# Substitutions in an antibody Fv against an ADF-H domain

The target is an ADF-H (actin-depolymerizing factor homology) domain-containing protein from Stramenopiles. Its site is a helix bearing both basic and hydrophobic side chains, together with the neighbouring loops.

Target sequence: MSSGVGVDDEVITQFNDFKLKRAPHDFRYFIYKIEDDSQIVIESTGPSSESYQDMADKLAQITNDCRYALVDLDLTTKDGRPTSKIVFLSWSPDTARIKSKMLYASSKEAIKRVLMGVGIHLTATDASELSLESIEDGVAKFL

Starting Fv: VH: QITLKESGPTLVKPTQTLTLTCTFSGFSLSTAVLGLSWIRQPPGKALEWLASIIFNDAKVYNPSLKSRLTVTKDTSKNQVVLTMTNMDPVDTATYYCARETNRGFDYWGQGTLVTVSS VL: DIQMTQSPSSLSTSVGDRVTITCRASQDVVEYVAWYQQKPGKAPKLLIYDASNLQSGVASRFSGSGSGTDFTFTISSLQPEDVATYFCQQDYGLEDTFGQGTKLEIK

Numbering is sequential along each chain. Binder residues are marked heavy or light, and all others belong to the target. At the start, acidic binder residues pair with R97 and K99, while hydrophobic ones cover I98, M102 and L103. All structures and binding effects here come from computation, not experiment.

## 1. Heavy L36P and heavy A58F

Heavy L36P in CDR-H1 and heavy A58F in CDR-H2 together give a better predicted binder. The phenylalanine reaches M102, which alanine does not, and aromatic rings suit methionine's flexible thioether. Heavy position 36 has no lasting target contact in either form. The ring plausibly helps, but neither substitution is tested alone. Both enter the working design.

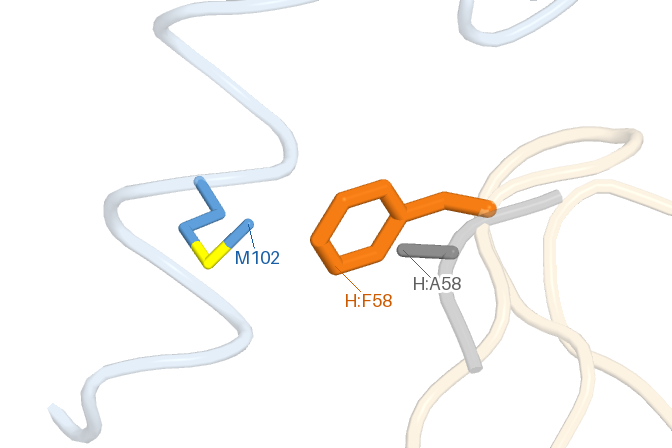
Heavy A58F beside M102, with the old side chain gray, the new one orange and the target blue. The close-ups each come from a single predicted structure, whose polar contacts are dashed; the text follows the consensus of the predictions, so the two can differ.

## 2. Heavy F55W

Heavy F55W in CDR-H2 leaves predicted binding about the same. Tryptophan keeps phenylalanine's contacts with K99, M102 and L103 but loses S3. The larger ring seems to add little, and phenylalanine stays.

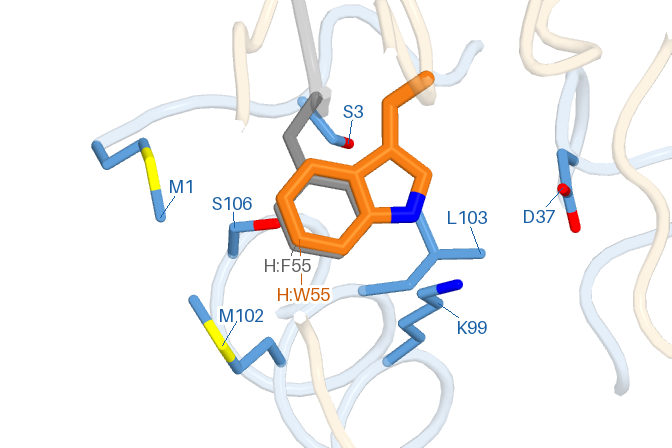
Heavy F55W among S3, K99, M102 and L103.

## 3. Light V30T

Light V30T in CDR-L1 underperforms badly in silico and is dropped. Threonine rests against T95, which valine only grazes, and light E31 meets N64. However, light Y32 loses its hydrogen bond to the T95 backbone and its contact with A96. The cost may come from disturbing this tyrosine.

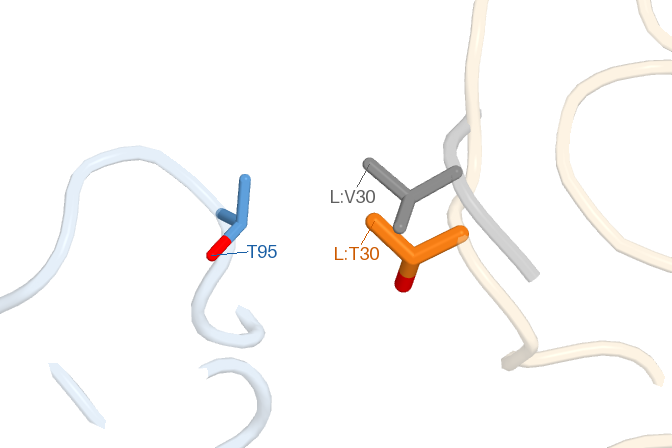
Light V30T beside T95.

## 4. Heavy N56Y and light D91E

The predicted effect of heavy N56Y with light D91E is neutral, so neither is kept. In CDR-H2, tyrosine touches S3 less than asparagine does. In CDR-L3, the longer glutamate gives up aspartate's salt bridges to R97 and K99 and its backbone hydrogen bond to R97, suggesting that these are dispensable.

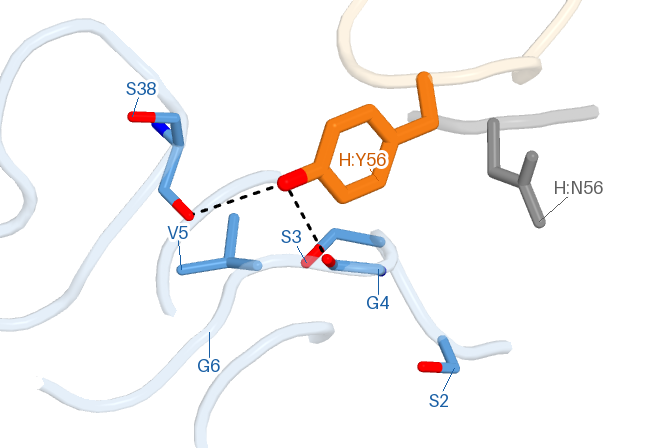
Heavy N56Y near target residues S2 to G6 and S38.

## 5. Light G93D and light L94I

With light G93D and light L94I in CDR-L3, the design performs about equally in silico. Aspartate, like glycine, only brushes I98 and K99, forming no salt bridge. Isoleucine keeps leucine's hydrophobic contact with M102 and trades I98 for K99. The working design is unchanged.

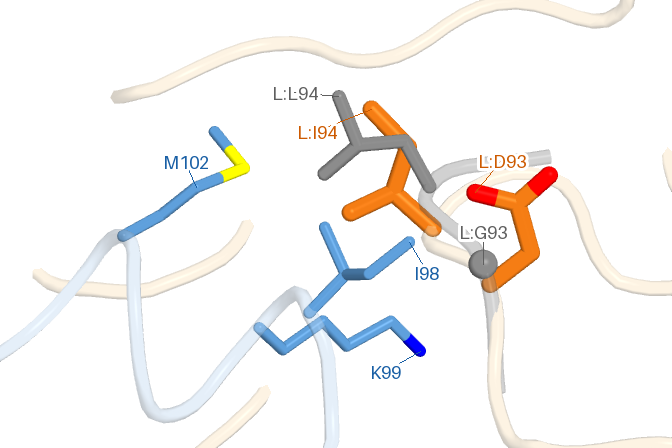
Light G93D and light L94I beside I98, K99 and M102.

## 6. Light D91Y and light L94F

Light D91Y plus light L94F makes a poorer predicted binder, and both are discarded. Tyrosine lies against R97 in place of aspartate's polar bonds, while phenylalanine covers I98 and M102 as leucine does. R97 also loses its salt bridge to light D50 and its hydrogen bond to the heavy N102 backbone. Stripping polar partners from this arginine may be the cost, though the substitutions are not separated.

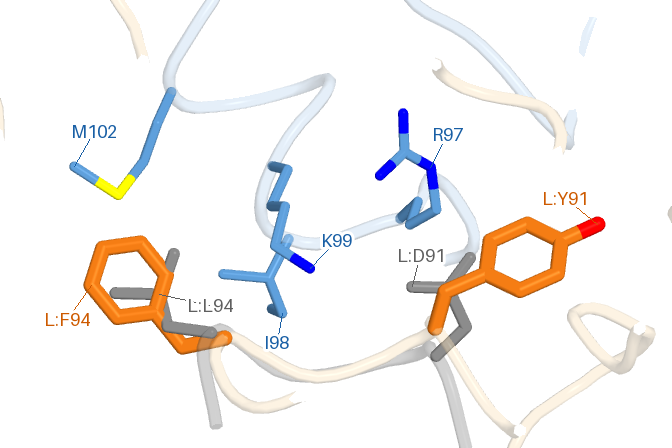
Light D91Y and light L94F with R97, I98, K99 and M102.

## 7. Light G93K and light L94R

For light G93K with light L94R, the predicted effect is strongly negative, and the pair is rejected. No reliable pose emerges, so new contacts cannot be read. Plausibly, added positive charge near K99 is repelled, and arginine replaces leucine poorly against I98 and M102.

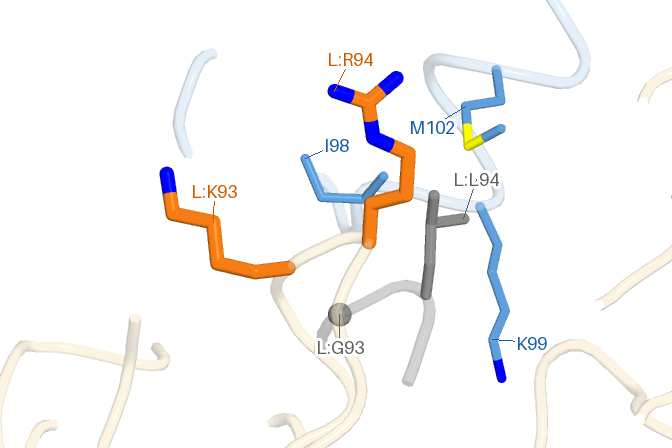
Light G93K and light L94R near I98, K99 and M102.

## 8. Heavy V33D and light Y92K

Heavy V33D in CDR-H1 and light Y92K in CDR-L3 yield a far poorer predicted binder, which cannot be placed reliably on the target. In the working design, which stands, the valine touches V5, D37 and L103. The tyrosine lies along R97 and I98, with a backbone hydrogen bond to I98. This step alone cannot assign blame.

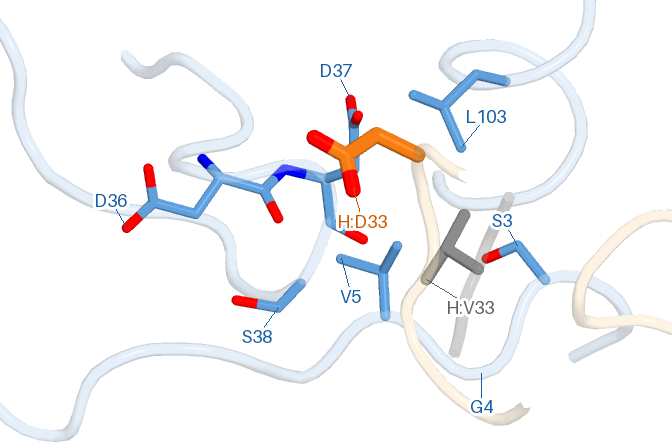
Heavy V33D, laid onto the earlier design's pose, near V5, D36, D37 and L103.

## 9. Heavy F55R and light Y92E

Heavy F55R combined with light Y92E underperforms severely in silico and is set aside. The bound arrangement is again uncertain. Charged side chains replace the rings that meet M102 and L103 on one side and R97 and I98 on the other, so lost hydrophobic cover is a likely cause.

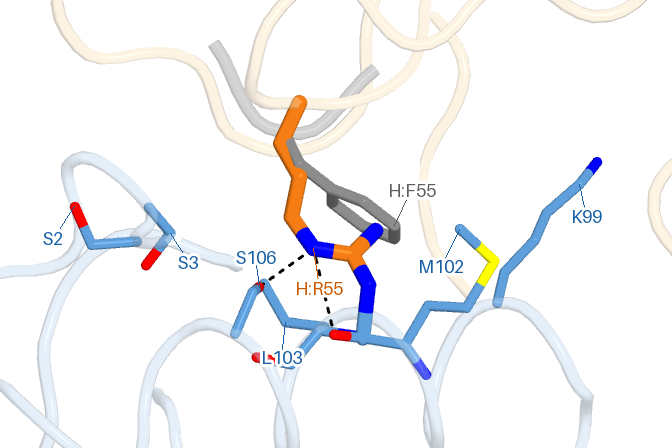
Heavy F55R near S3, K99, M102 and L103.

## 10. Heavy V33D

Alone, heavy V33D has little predicted effect and is not adopted. Aspartate contacts D36 and D37, despite the like charge close by at D36, and leaves V5 and L103. Light Y32 gains a hydrogen bond to N64. This tolerance points to light Y92K, alone or in combination, as the problem in step 8.

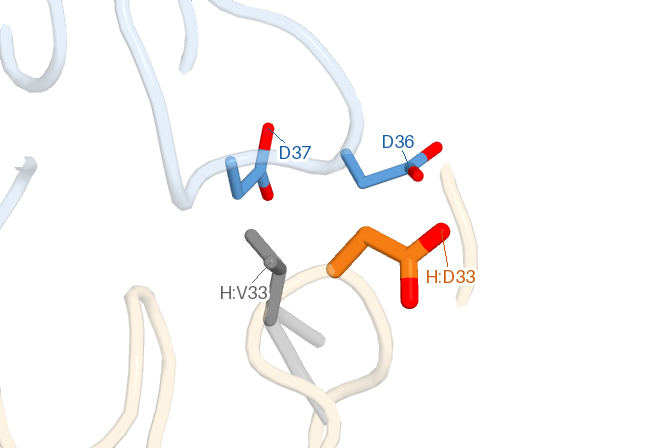
Heavy V33D beside D36 and D37, with the old binder laid onto the new pose.

## 11. Light D91K

Light D91K roughly matches the working design in silico. Reversing the charge removes this position's bonds to R97 and K99 and puts lysine close to K99. New contacts, including heavy L34 with K99 and heavy N102 with R97, may compensate. Aspartate stays, although its charge appears unnecessary.

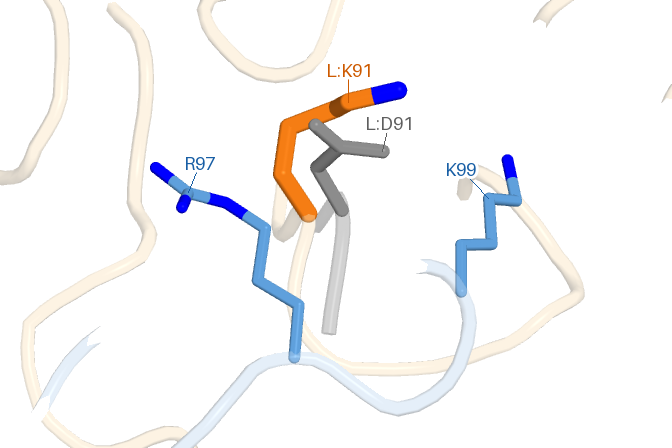
Light D91K beside R97 and K99.

## 12. Heavy G35W

Heavy G35W in CDR-H1 outperforms the working design in silico and is carried forward. Glycine makes no stable contact, whereas tryptophan reaches K99. An indole suits both lysine's hydrocarbon stem and its positive charge. This gain apparently outweighs looser packing between heavy V33 and D37 and between heavy N56 and S3.

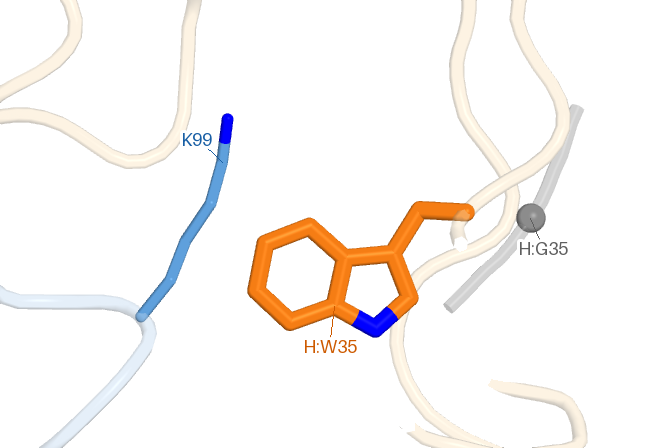
Heavy G35W beside K99.

## 13. Light Y32N

The predicted effect of light Y32N in CDR-L1 is negative. Tyrosine spans N64, A96 and R97 and hydrogen-bonds to the T95 backbone. Asparagine touches and hydrogen-bonds to R97 only, and light D91 also loses bonds to R97 and K99. The small amide probably cannot replace the ring's reach, so tyrosine remains.

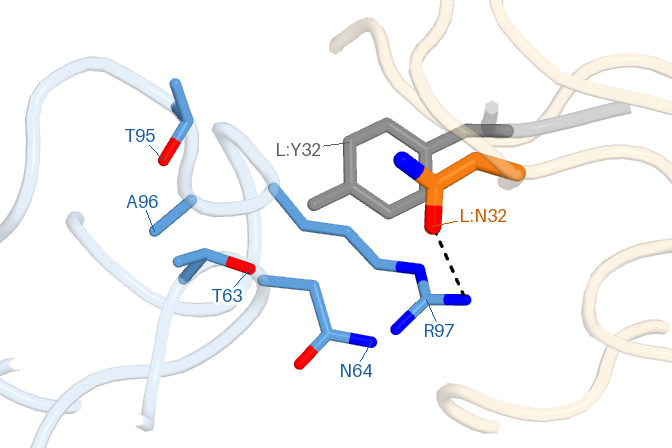
Light Y32N among N64, T95, A96 and R97.

## 14. Heavy N56P and light Y92F

Heavy N56P with light Y92F gives a comparable predicted binder, and neither is retained. Proline rests on S3 in place of asparagine's backbone hydrogen bond. Phenylalanine loses tyrosine's close packing with R97 and I98 but preserves the backbone bond to I98, while heavy T31 gains a hydrogen bond to S38. The tyrosine hydroxyl seems optional in this pairing.

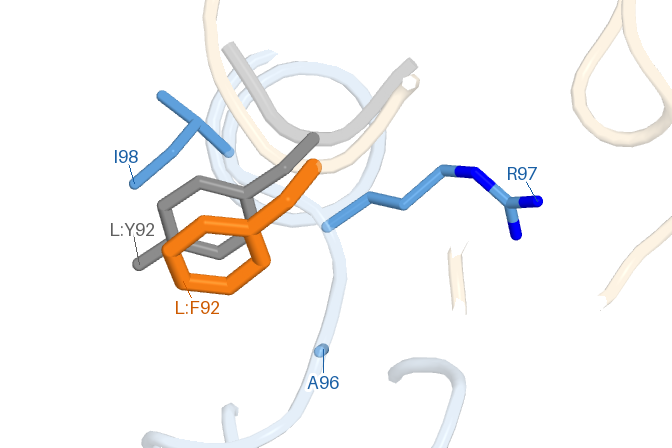
Light Y92F beside A96, R97 and I98.

## 15. Heavy I54F

Heavy I54F in CDR-H2 is neutral in silico. Isoleucine touches K99, whereas phenylalanine meets M102 and L103. Heavy W35 also gains M102, but heavy F55 loses it, so hydrophobic contact seems mostly redistributed. Isoleucine stays.

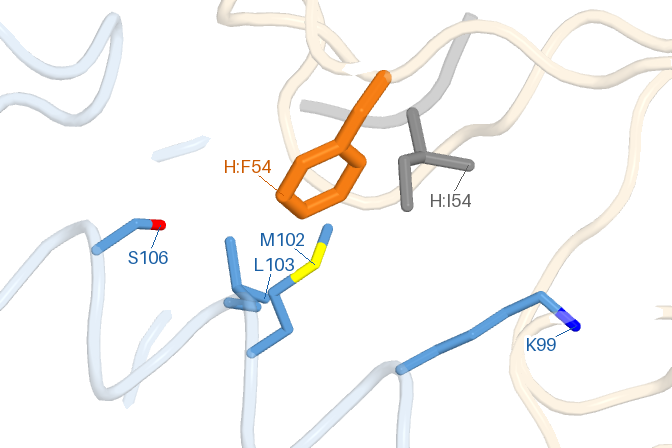
Heavy I54F with K99, M102, L103 and S106.

## 16. Heavy V33T

Heavy V33T has a positive predicted effect and joins the working design. Valine leans on D36 and bonds to S38 through its backbone. Threonine, similar in shape but bearing a hydroxyl, hydrogen-bonds to D36. Nearby, heavy T31 meets D36, and the backbones of heavy A32 and heavy S30 bond to D36 and S38, respectively. This network likely outweighs the loss of heavy F55's contact with M102 and light D91's bridge to K99.

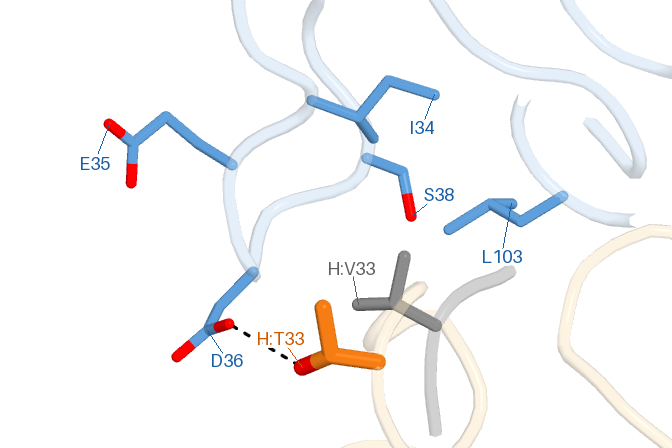
Heavy V33T near target residues I34, E35, D36 and S38.

## 17. Heavy L29I

Heavy L29I in CDR-H1 makes no clear predicted difference and is not kept. Neither isomer holds a contact with the target. Heavy F55 loses touch with S38, and light Y32 loses its hydrogen bond to N64, without evident cost.

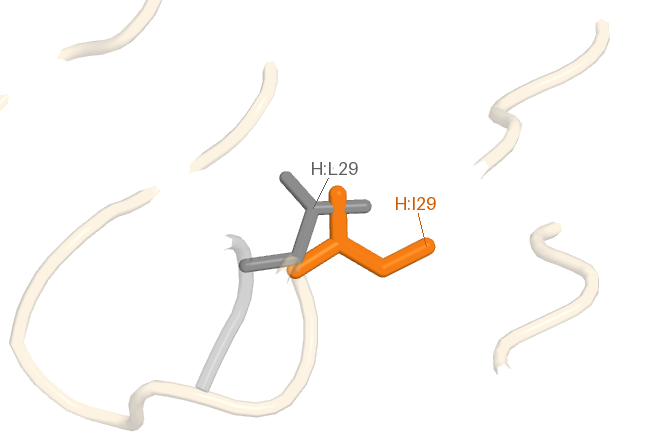
Heavy L29I, with no target residue close enough to draw.

## The final design

The best design comes from step 16 and carries heavy V33T, G35W, L36P and A58F. It is a far better predicted binder than the start, and its interface is modelled with moderate confidence.

Final Fv: VH: QITLKESGPTLVKPTQTLTLTCTFSGFSLSTATLWPSWIRQPPGKALEWLASIIFNDFKVYNPSLKSRLTVTKDTSKNQVVLTMTNMDPVDTATYYCARETNRGFDYWGQGTLVTVSS VL: DIQMTQSPSSLSTSVGDRVTITCRASQDVVEYVAWYQQKPGKAPKLLIYDASNLQSGVASRFSGSGSGTDFTFTISSLQPEDVATYFCQQDYGLEDTFGQGTKLEIK

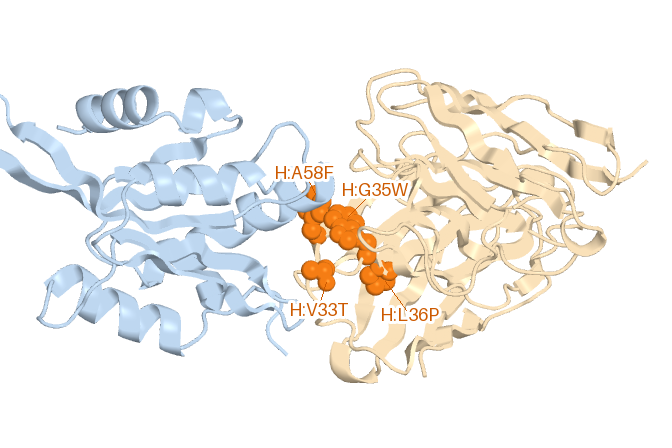
The final complex, with the target pale blue, the binder pale orange and side chains that differ from the start as orange spheres.

## What this target wants

Along the helix, the predictions favor aromatic and hydrophobic cover: heavy W35 on K99, heavy F55 on L103, light L94 on I98 and M102, and probably heavy F58 on M102. They also favor a ring at light position 92, beside I98, and light Y32 reaching the T95 backbone. At D36, the small hydrogen-bond donor heavy T33 is preferred to valine.

Acidic partners remain on the basic residues, light D50 for R97 and heavy E100 and light D96 for K99, though none is varied. Light D91 tolerates even charge reversal, so a modelled salt bridge need not be essential.

The predictions argue against shrinking light Y32, placing threonine at light position 30, or combining rings at light positions 91 and 94. They also disfavor charge at light position 92 or heavy position 55 and basic residues at light positions 93 and 94, although that evidence comes only from paired substitutions.